# Editing a minibinder against a Knr4/Smi1-like protein

The target is a Knr4/Smi1-like domain-containing protein from Paenibacillus mucilaginosus, possibly shown as a single domain. The binder is a helical protein of 84 residues.

Target sequence: MSIKDYEEAKDLMKEDPKTYHLGPHSDELIHVAEKKLGIKFRGIYRDFLKEYGIVSTYGHQVYGITSDKFENDAVPNAVWLTLLERKTIDLPNNLFIIYEDDFGDYYYCMDFNQGSEVDVEPKVVAYPAGVGIDWPQKTVAEDFGQFLKGLILDTIEL

Starting binder sequence: SDAYLEAYPEEQQKKARAILKKLQESAKKSGGVSPETVEKGVEIALEYRRDGKHNKDAVRELKKYGFSKEQLKQIMKEAKKVIR

Backbone model:
């Protein structure tokens, strides 16, 4: 189910001529990022990091790994932004930012809960990040494949 | 006034002038901000997107210019059409 959604999302991305990515990435680059973050990338999102790194598609930027520069960088570098927001808004250490709302009110994050079963696909949550934004985080997709397809089709409900 | 656009590719310059006109007309209907203020807002939004600053920073800077929440959202949405 989840991997089928990811494959469908990739098919949809091929139909947008403006789709752009930075991949593929080596396992070593991913490992360096894991060590810096204290996060173990896994599941479909790890496949995405290897194949694409980041993607710009259908007017959305999906953040990820751009390079081994983890500080003083820019969108769509998720490693830099996650580390920054740990300092500025106390972003929980199990969350990894993969998308920012157009108006800066919230992030979508992969949830790499380190106490969870390692064979369970990481979920995607919405985390409030804007000034005056105060609601509990909530699950918006059961895995990255569902998230990516939903983002492209504009079906994610928050 | 629009000299800051010379730093952008010609296609982006054309799109920026179009969205600026649209946003200035919208602001004229709602009042509260001048055409010059709208242009400053567009300049800031485009600069931040070009430089890869995240949206929360852009909104924080734009709030200094007296835009309503709806105007801020419109500026950000239109700027995205120019620089994705």
């Amino acid at each position: 189910m989840s991997i089928k959604d990811y494959e469908e999302a990739k098919d949809l991305m091929k139909e947008d001529p403006k789709t752009y990515h930075l991949g593929p990435h080596s396992d070593e680059l991913i490992h360096v990022a894991e060590k810096k973050l204290g996060i173990k990338f896994r599941g479909i999102y790890r496949d995405f990091l290897k194949e694409y790194g980041i993607v710009s598609t259908y007017g959305h930027q999906v953040y990820g790994i751009t390079s081994d520069k983890f500080e003083n960088d820019a969108v769509p570098n998720a490693v830099w932004l996650t580390l920054l927001e740990r300092k500025t808004i106390d972003l929980p250490n199990n969350l990894f930012i993969i998308y920012e709302d157009d108006f800066g009110d919230y992030y979508y994050c992969m949830d790499f809960n380190q106490g969870s079963e390692v064979d369970v696909e990481p979920k995607v949550v919405a985390y409030p990040a804007g000034v005056g934004i105060d609601w509990p985080q909530k699950t918006v997709a059961e895995d990255f494949g569902q998230f990516l397809k939903g983002l492209i089709l504009d079906t994610i409900e928050l | 006034s629009d000299a800051y656009l010379e730093a952008y590719p010609e296609e982006q310059q054309k799109k920026a002038r179009a969205i600026l006109k649209k946003l200035q007309e919208s602001a004229k209907k709602s009042g509260g901000v001048s055409p010059e203020t709208v242009e400053k807002g567009v300049e800031i939004a485009l600069e931040y997107r070009r430089d890869g600053k995240h949206n929360k920073d852009a909104v924080r800077e734009l709030k200094k210019y007296g835009f309503s929440k709806e105007q801020l959202k419109q500026i950000m949405k239109e700027a995205k059409k120019v620089i994705r």

The target site centers on an acidic strand and loop, E100, D101 and D102, followed by the aromatic F103. Around them lie a helix bearing L81 and E85, a loop bearing V75, and an edge formed by K18, G59, H60 and Q61. The binder meets this surface mainly with its fourth helix, the loop before it, and its fifth helix and tail.

All structures and binding outcomes here are computed predictions, not measurements. Each round edits the parent sequence, meaning the leading design at that point, and is compared with it.

## Round 1: R84P

What happens when the binder's last residue, R84, becomes proline?

Result: R84P leaves predicted binding essentially unchanged, and the parent sequence stays. R84 rests against target G59, whereas the compact proline finds no lasting partner. That contact appears to contribute little in this design.

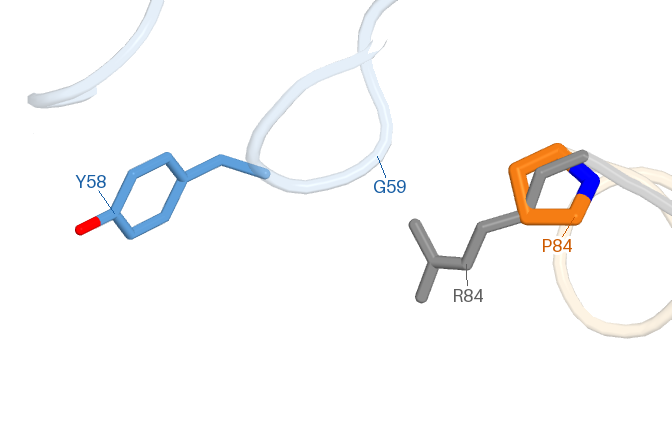
R84P beside target Y58 and G59, with the old side chain gray, the new one orange and target residues blue. The close-ups each come from a single predicted structure, whose polar contacts are dashed; the text goes by what most predictions agree on, which may be fewer bonds.

## Round 2: R84K

How does lysine, another positive residue, fare at the same position?

Result: R84K ranks about level with the parent sequence and is not kept. The lysine leaves target G59 and only grazes Q61. Elsewhere, binder H54 loses its hydrogen bond to target E100, with no evident net cost.

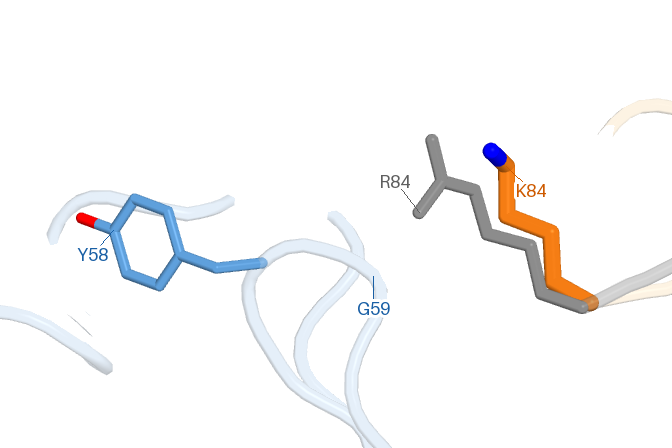
R84K near target Y58 and G59.

## Round 3: R84Q

What does a neutral, polar glutamine do there?

Result: Predicted binding is again about the same, so R84Q is set aside. Glutamine keeps the contact with target G59, lies against K18 and hydrogen-bonds to its backbone. Binder K56 and K69 gain contacts, while H54, N55 and M76 lose some. The interface is reshuffled without a net benefit.

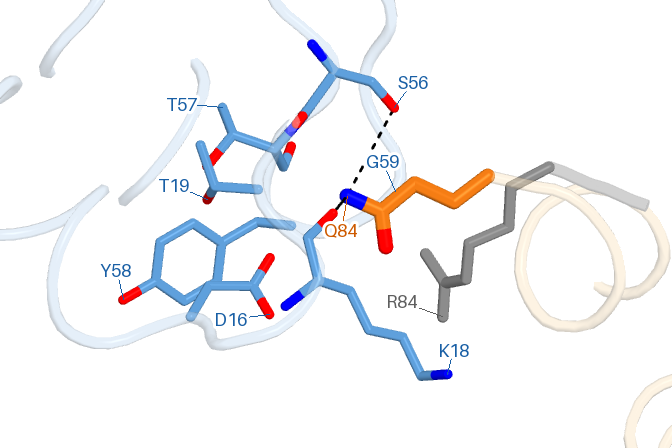
R84Q among target D16, K18, S56, Y58 and G59.

## Round 4: K73V

Binder K73, in the fifth helix, lies against target F103. What if it becomes valine?

Result: K73V ranks worse and is dropped. Valine still touches F103, and binder K69 and L72 join it, but M76 leaves the ring and H54 loses its hydrogen bond to target E100. Lysine may offer something beyond a nonpolar contact, such as positive charge near an acidic loop. Valine is also less suited to a helix.

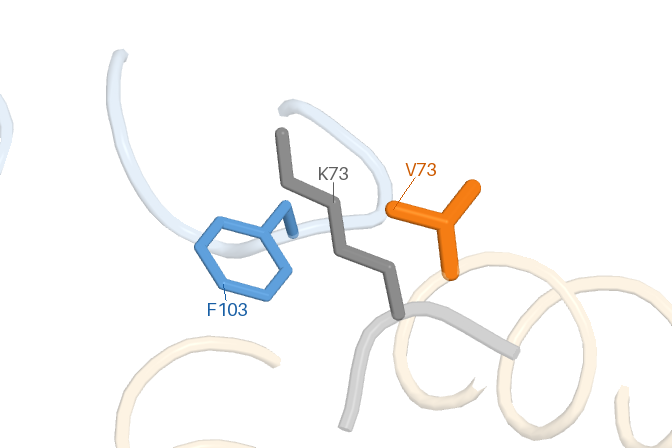
K73V beside target F103.

## Round 5: K73F

How does an aromatic ring at binder position 73 fare opposite target F103?

Result: With K73F, predicted binding is greatly reduced, and the edit is discarded. No reliable bound arrangement emerges, so there are no new contacts to interpret. A rigid ring may not fit where the flexible lysine does, and it also removes the charge.

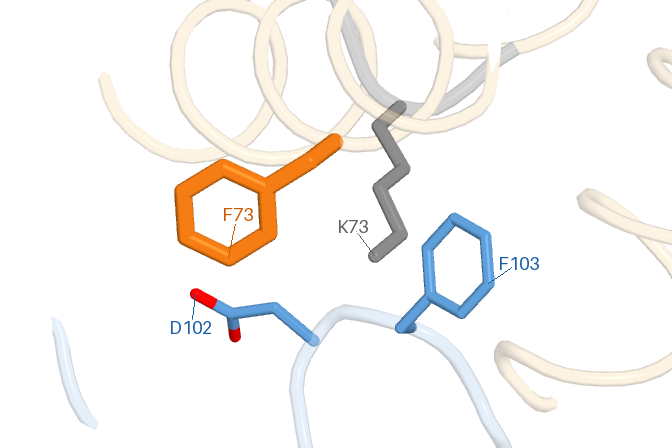
K73F with target D102 and F103.

## Round 6: V59L

Binder V59, in the fourth helix, also touches target F103. What follows from lengthening it to leucine?

Result: V59L ranks worse, so valine stays. Leucine reaches target D102 as well as F103, but the binder now sits differently on the target. The extra bulk may be enough to displace a close fit.

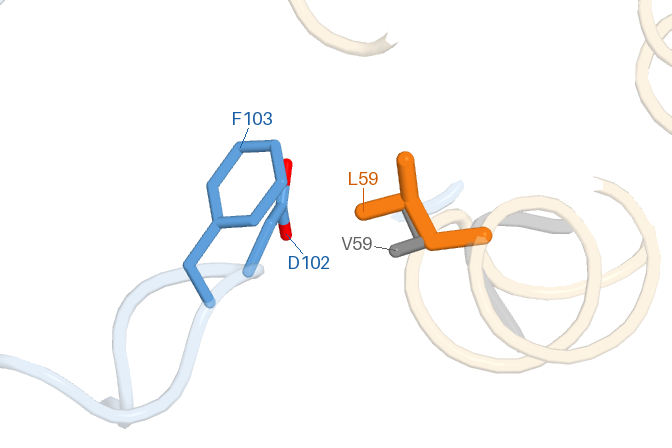
V59L near target D102 and F103, with the old binder laid onto the new pose.

## Round 7: R84Y

What does tyrosine do at the binder's end?

Result: R84Y makes no appreciable difference to the ranking and is not carried forward. The ring rests on target G59, as arginine does. In the starting design, this position accepts very different side chains without favoring any.

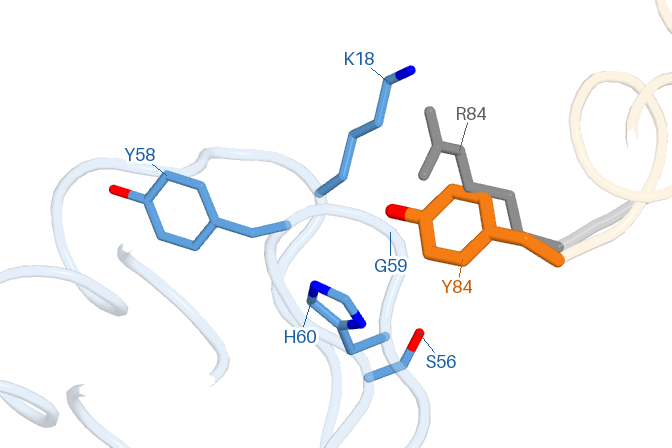
R84Y near target K18, S56, Y58, G59 and H60.

## Round 8: N55K

Binder N55 faces the target's acidic loop. What happens when it becomes a positive lysine?

Result: N55K ranks far worse and is rejected. Asparagine nestles against target E100 and D102 and hydrogen-bonds to the backbone of D101 and D102, while its own backbone bonds to E100. The lysine variant has no dependable placement on the target. A short amide probably supplies a precise geometry that opposite charge cannot replace.

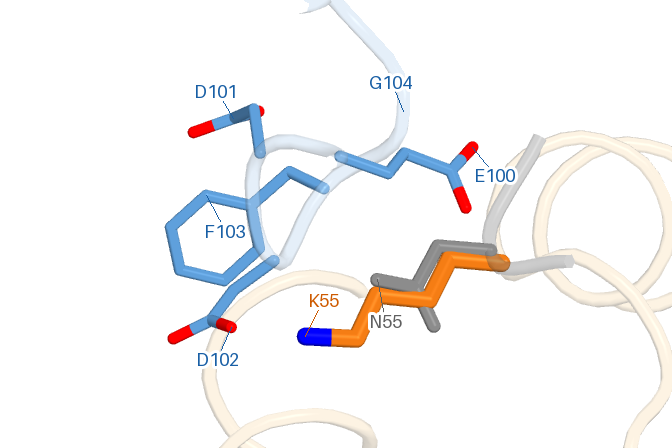
N55K by target E100 through G104, with the variant laid onto the earlier design's pose.

## Round 9: K56F

What if the neighboring binder residue, K56, becomes phenylalanine?

Result: Predicted binding is sharply reduced by K56F, and the parent sequence stands. Lysine forms a salt bridge with target E85 and a hydrogen bond to the backbone of A129, while its own backbone bonds to E100. The variant yields no trustworthy complex. Phenylalanine can make neither side-chain bond, which is a likely reason.

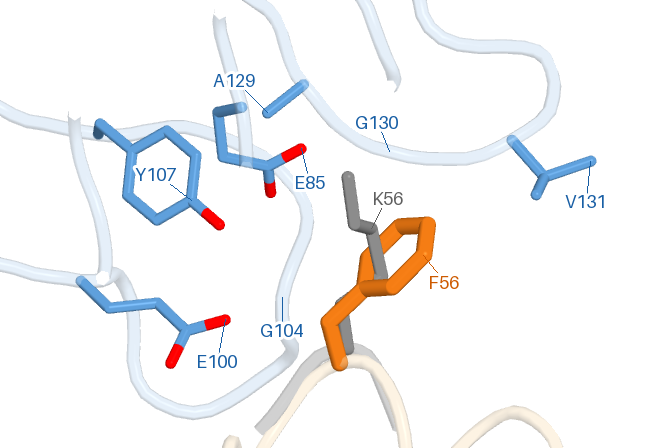
K56F near target E85, E100, Y107 and A129, with the variant laid onto the earlier design's pose.

## Round 10: K73A

How does a small, helix-friendly alanine fare in place of binder K73?

Result: K73A ranks worse and is left behind. Alanine still meets target F103, but binder M76 loses that contact and H54 its hydrogen bond to target E100. Gains by binder K56 and R84, including a salt bridge from R84 to target D16, do not compensate. Since alanine suits helices, lost length or charge explains the results at 73 better than helix stability does.

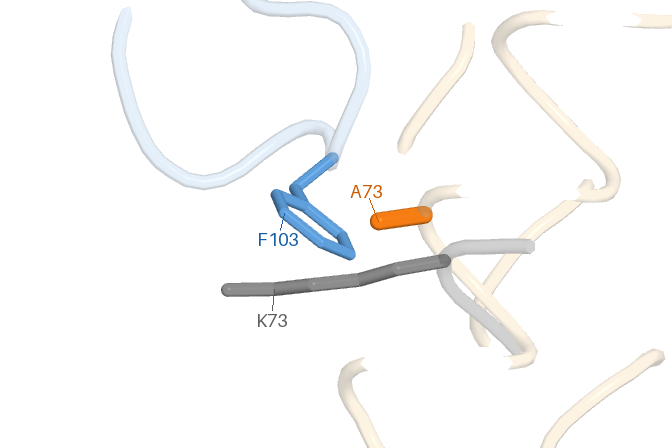
K73A beside target F103.

## Round 11: K80A

What happens when binder K80, late in the fifth helix, is trimmed to alanine?

Result: K80A reduces predicted binding, so it is not kept. Lysine links two parts of the target, with a salt bridge to D102 and a hydrogen bond to the backbone of G59. Alanine reaches neither, and binder N55 and M76 also lose contacts. A long, positive side chain seems to help hold this end of the helix in place.

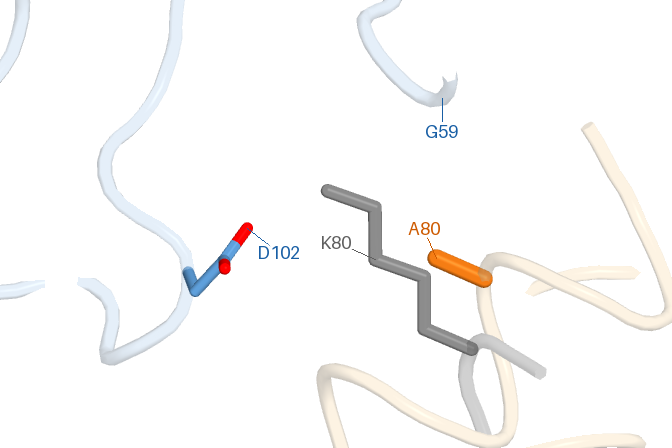
K80A with target G59 and D102.

## Round 12: H54L and K80R

What happens when binder H54, in the loop before the fourth helix, becomes leucine while K80 becomes arginine?

Result: The pair ranks far better and becomes the parent sequence. L54 keeps histidine's contacts with target L81 and E100 but gives up the hydrogen bond to E100. A nonpolar side chain plausibly suits the surface of L81 better. R80 retains the salt bridge to target D102 and lies against D102 and G59, though without lysine's hydrogen bond to G59.

Binder R49 now bonds to that backbone instead, and binder E11 forms a salt bridge with target K18. Binder K56 gains a contact, while N55 and M76 each lose one. Because the edits arrive together, this round cannot divide the credit between them.

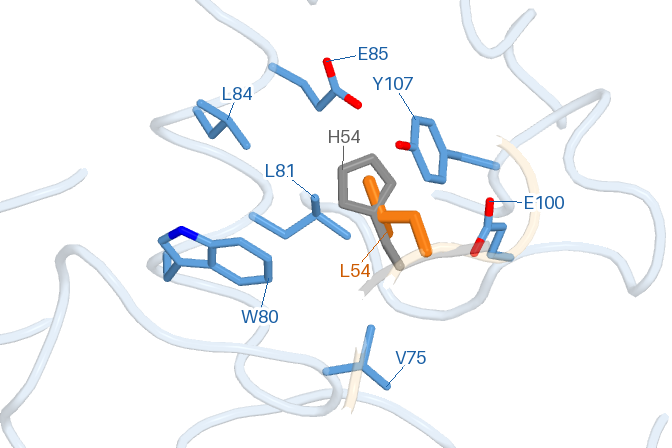
H54L among target V75, W80, L81, E85, E100 and Y107.

## Round 13: K73E

What does reversing the charge at binder position 73 do?

Result: K73E ranks far worse, and lysine remains. Its contact with target F103 gives way to a complex too uncertain to interpret. Repulsion from nearby target D101 and D102 is a plausible cause. Every replacement tried here removes the positive charge and lowers the ranking, although each changes shape too.

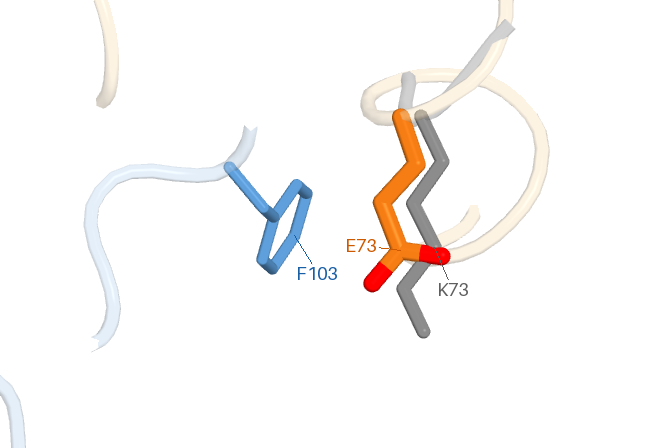
K73E near target F103, with the variant laid onto the earlier design's pose.

## Round 14: A18V and R80K

What if binder A18, in the second helix, becomes valine while R80 returns to lysine?

Result: Predicted binding is about unchanged, and neither edit is adopted. Binder position 18 stays clear of the target with either residue. K80 keeps the salt bridge to target D102, trading arginine's contact with G59 for hydrogen bonds to H60 and Y99.

Either positive residue therefore seems workable at 80. This hints that H54L supplies much of the gain in round 12, though the accompanying A18V prevents a clean test.

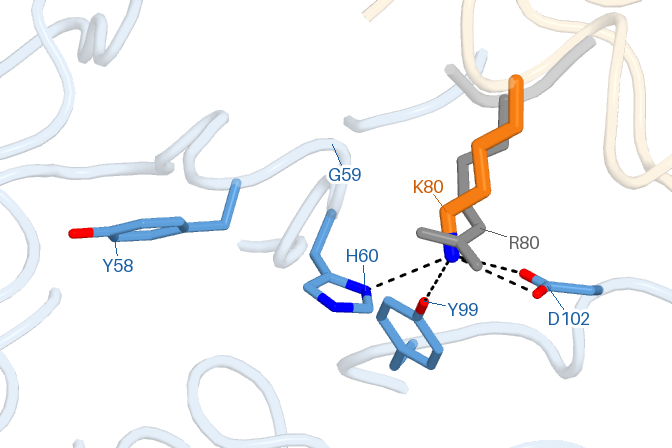
R80K among target G59, H60, Y99 and D102.

## Round 15: R84P

How does proline at the binder's end fare in a parent sequence carrying L54 and R80?

Result: This time R84P improves predicted binding, and it joins the parent sequence. Here R84 forms a salt bridge with target D16, touches K18, Y58 and G59, and bonds through its backbone to target S56. Proline exchanges this spread for a compact fit against G59 and H60. Binder R80 also takes over from R49 in bonding to the G59 backbone.

A stiffer tail may help seat R80, though the contacts do not settle the cause. The same edit is neutral in round 1, so its value depends on the surrounding sequence.

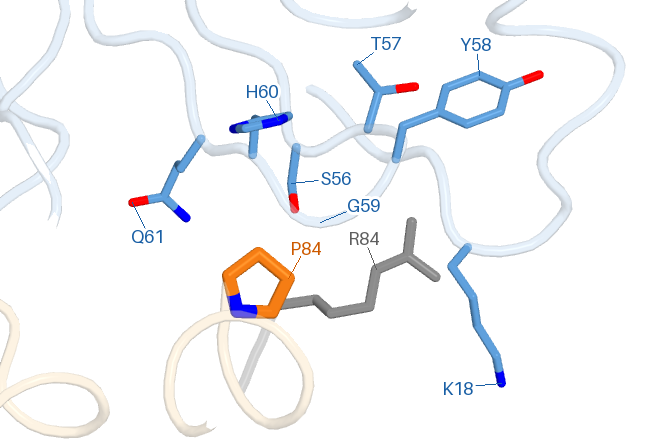
R84P near target K18, S56, Y58, G59 and H60.

## Round 16: E11A

What happens when binder E11, in the second helix, becomes alanine?

Result: E11A ranks about the same, so the parent sequence keeps glutamate. The salt bridge to target K18 disappears, and alanine makes no persistent contact. Charge pairs at the rim of an interface often add little because water competes for them, which may apply here.

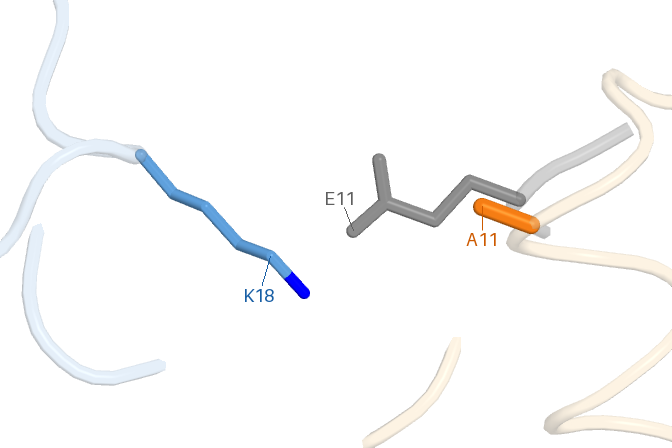
E11A opposite target K18.

## Round 17: L54R and M76Y

What follows when binder L54 becomes arginine and M76, in the fifth helix, becomes tyrosine?

Result: Together these edits rank worse, and both are dropped. R54 keeps the contact with target L81, leaves E100, reaches target L84 and forms a salt bridge with E85. Y76 presses against target D102, which methionine only brushes.

Meanwhile, binder R80 loses its close packing with D102 and its hydrogen bond to the G59 backbone, and binder E11 parts from target K18. Tyrosine may crowd R80, or arginine may compete with binder K56 for E85. Neither edit can be blamed alone.

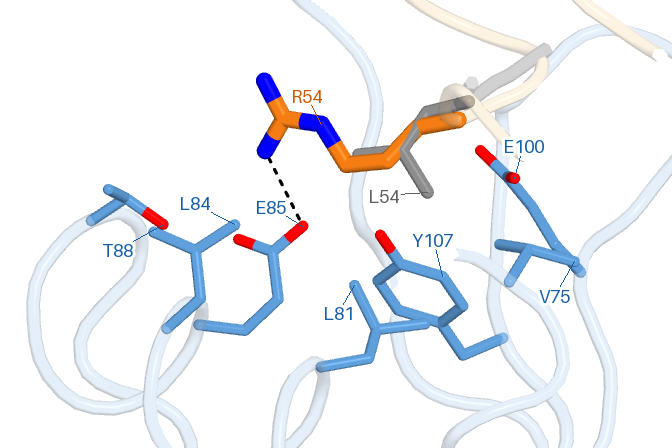
L54R among target V75, L81, L84, E85 and E100.

## The final design

The best design overall carries H54L, K80R and R84P. It ranks far better than the start, and its interface is predicted with confidence.

Final binder sequence: SDAYLEAYPEEQQKKARAILKKLQESAKKSGGVSPETVEKGVEIALEYRRDGKLNKDAVRELKKYGFSKEQLKQIMKEARKVIP

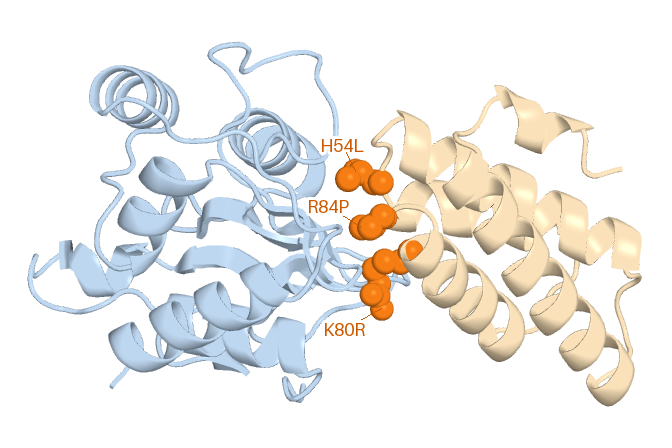
The whole final complex, with the target pale blue, the binder pale orange and side chains that differ from the start as orange spheres.

## What this target wants from a binder

The predictions favor a precise polar anchor on target E100 to D102. Binder N55 supplies a short amide for the loop's backbone, and K56 a positive side chain for target E85. Beside them, binder G52 pairs backbone to backbone with target V75, and the leading designs set a nonpolar leucine at 54 against target L81.

Target F103 is cradled by binder V59, K69, L72 and K73, with valine favored over leucine at 59 and lysine over every alternative tried at 73. Position 80 needs a long, positive residue, arginine or lysine, to reach target D102. With L54 and R80 present, proline is favored at 84, against target G59 and H60. The salt bridge to target K18 appears optional.

The predictions argue against lysine at 55, an aromatic ring at 56 or 73, negative charge at 73, shortening 73 or 80, and combining R54 with Y76. They also caution against judging an edit by its added contacts, since several variants gain contacts and rank no better.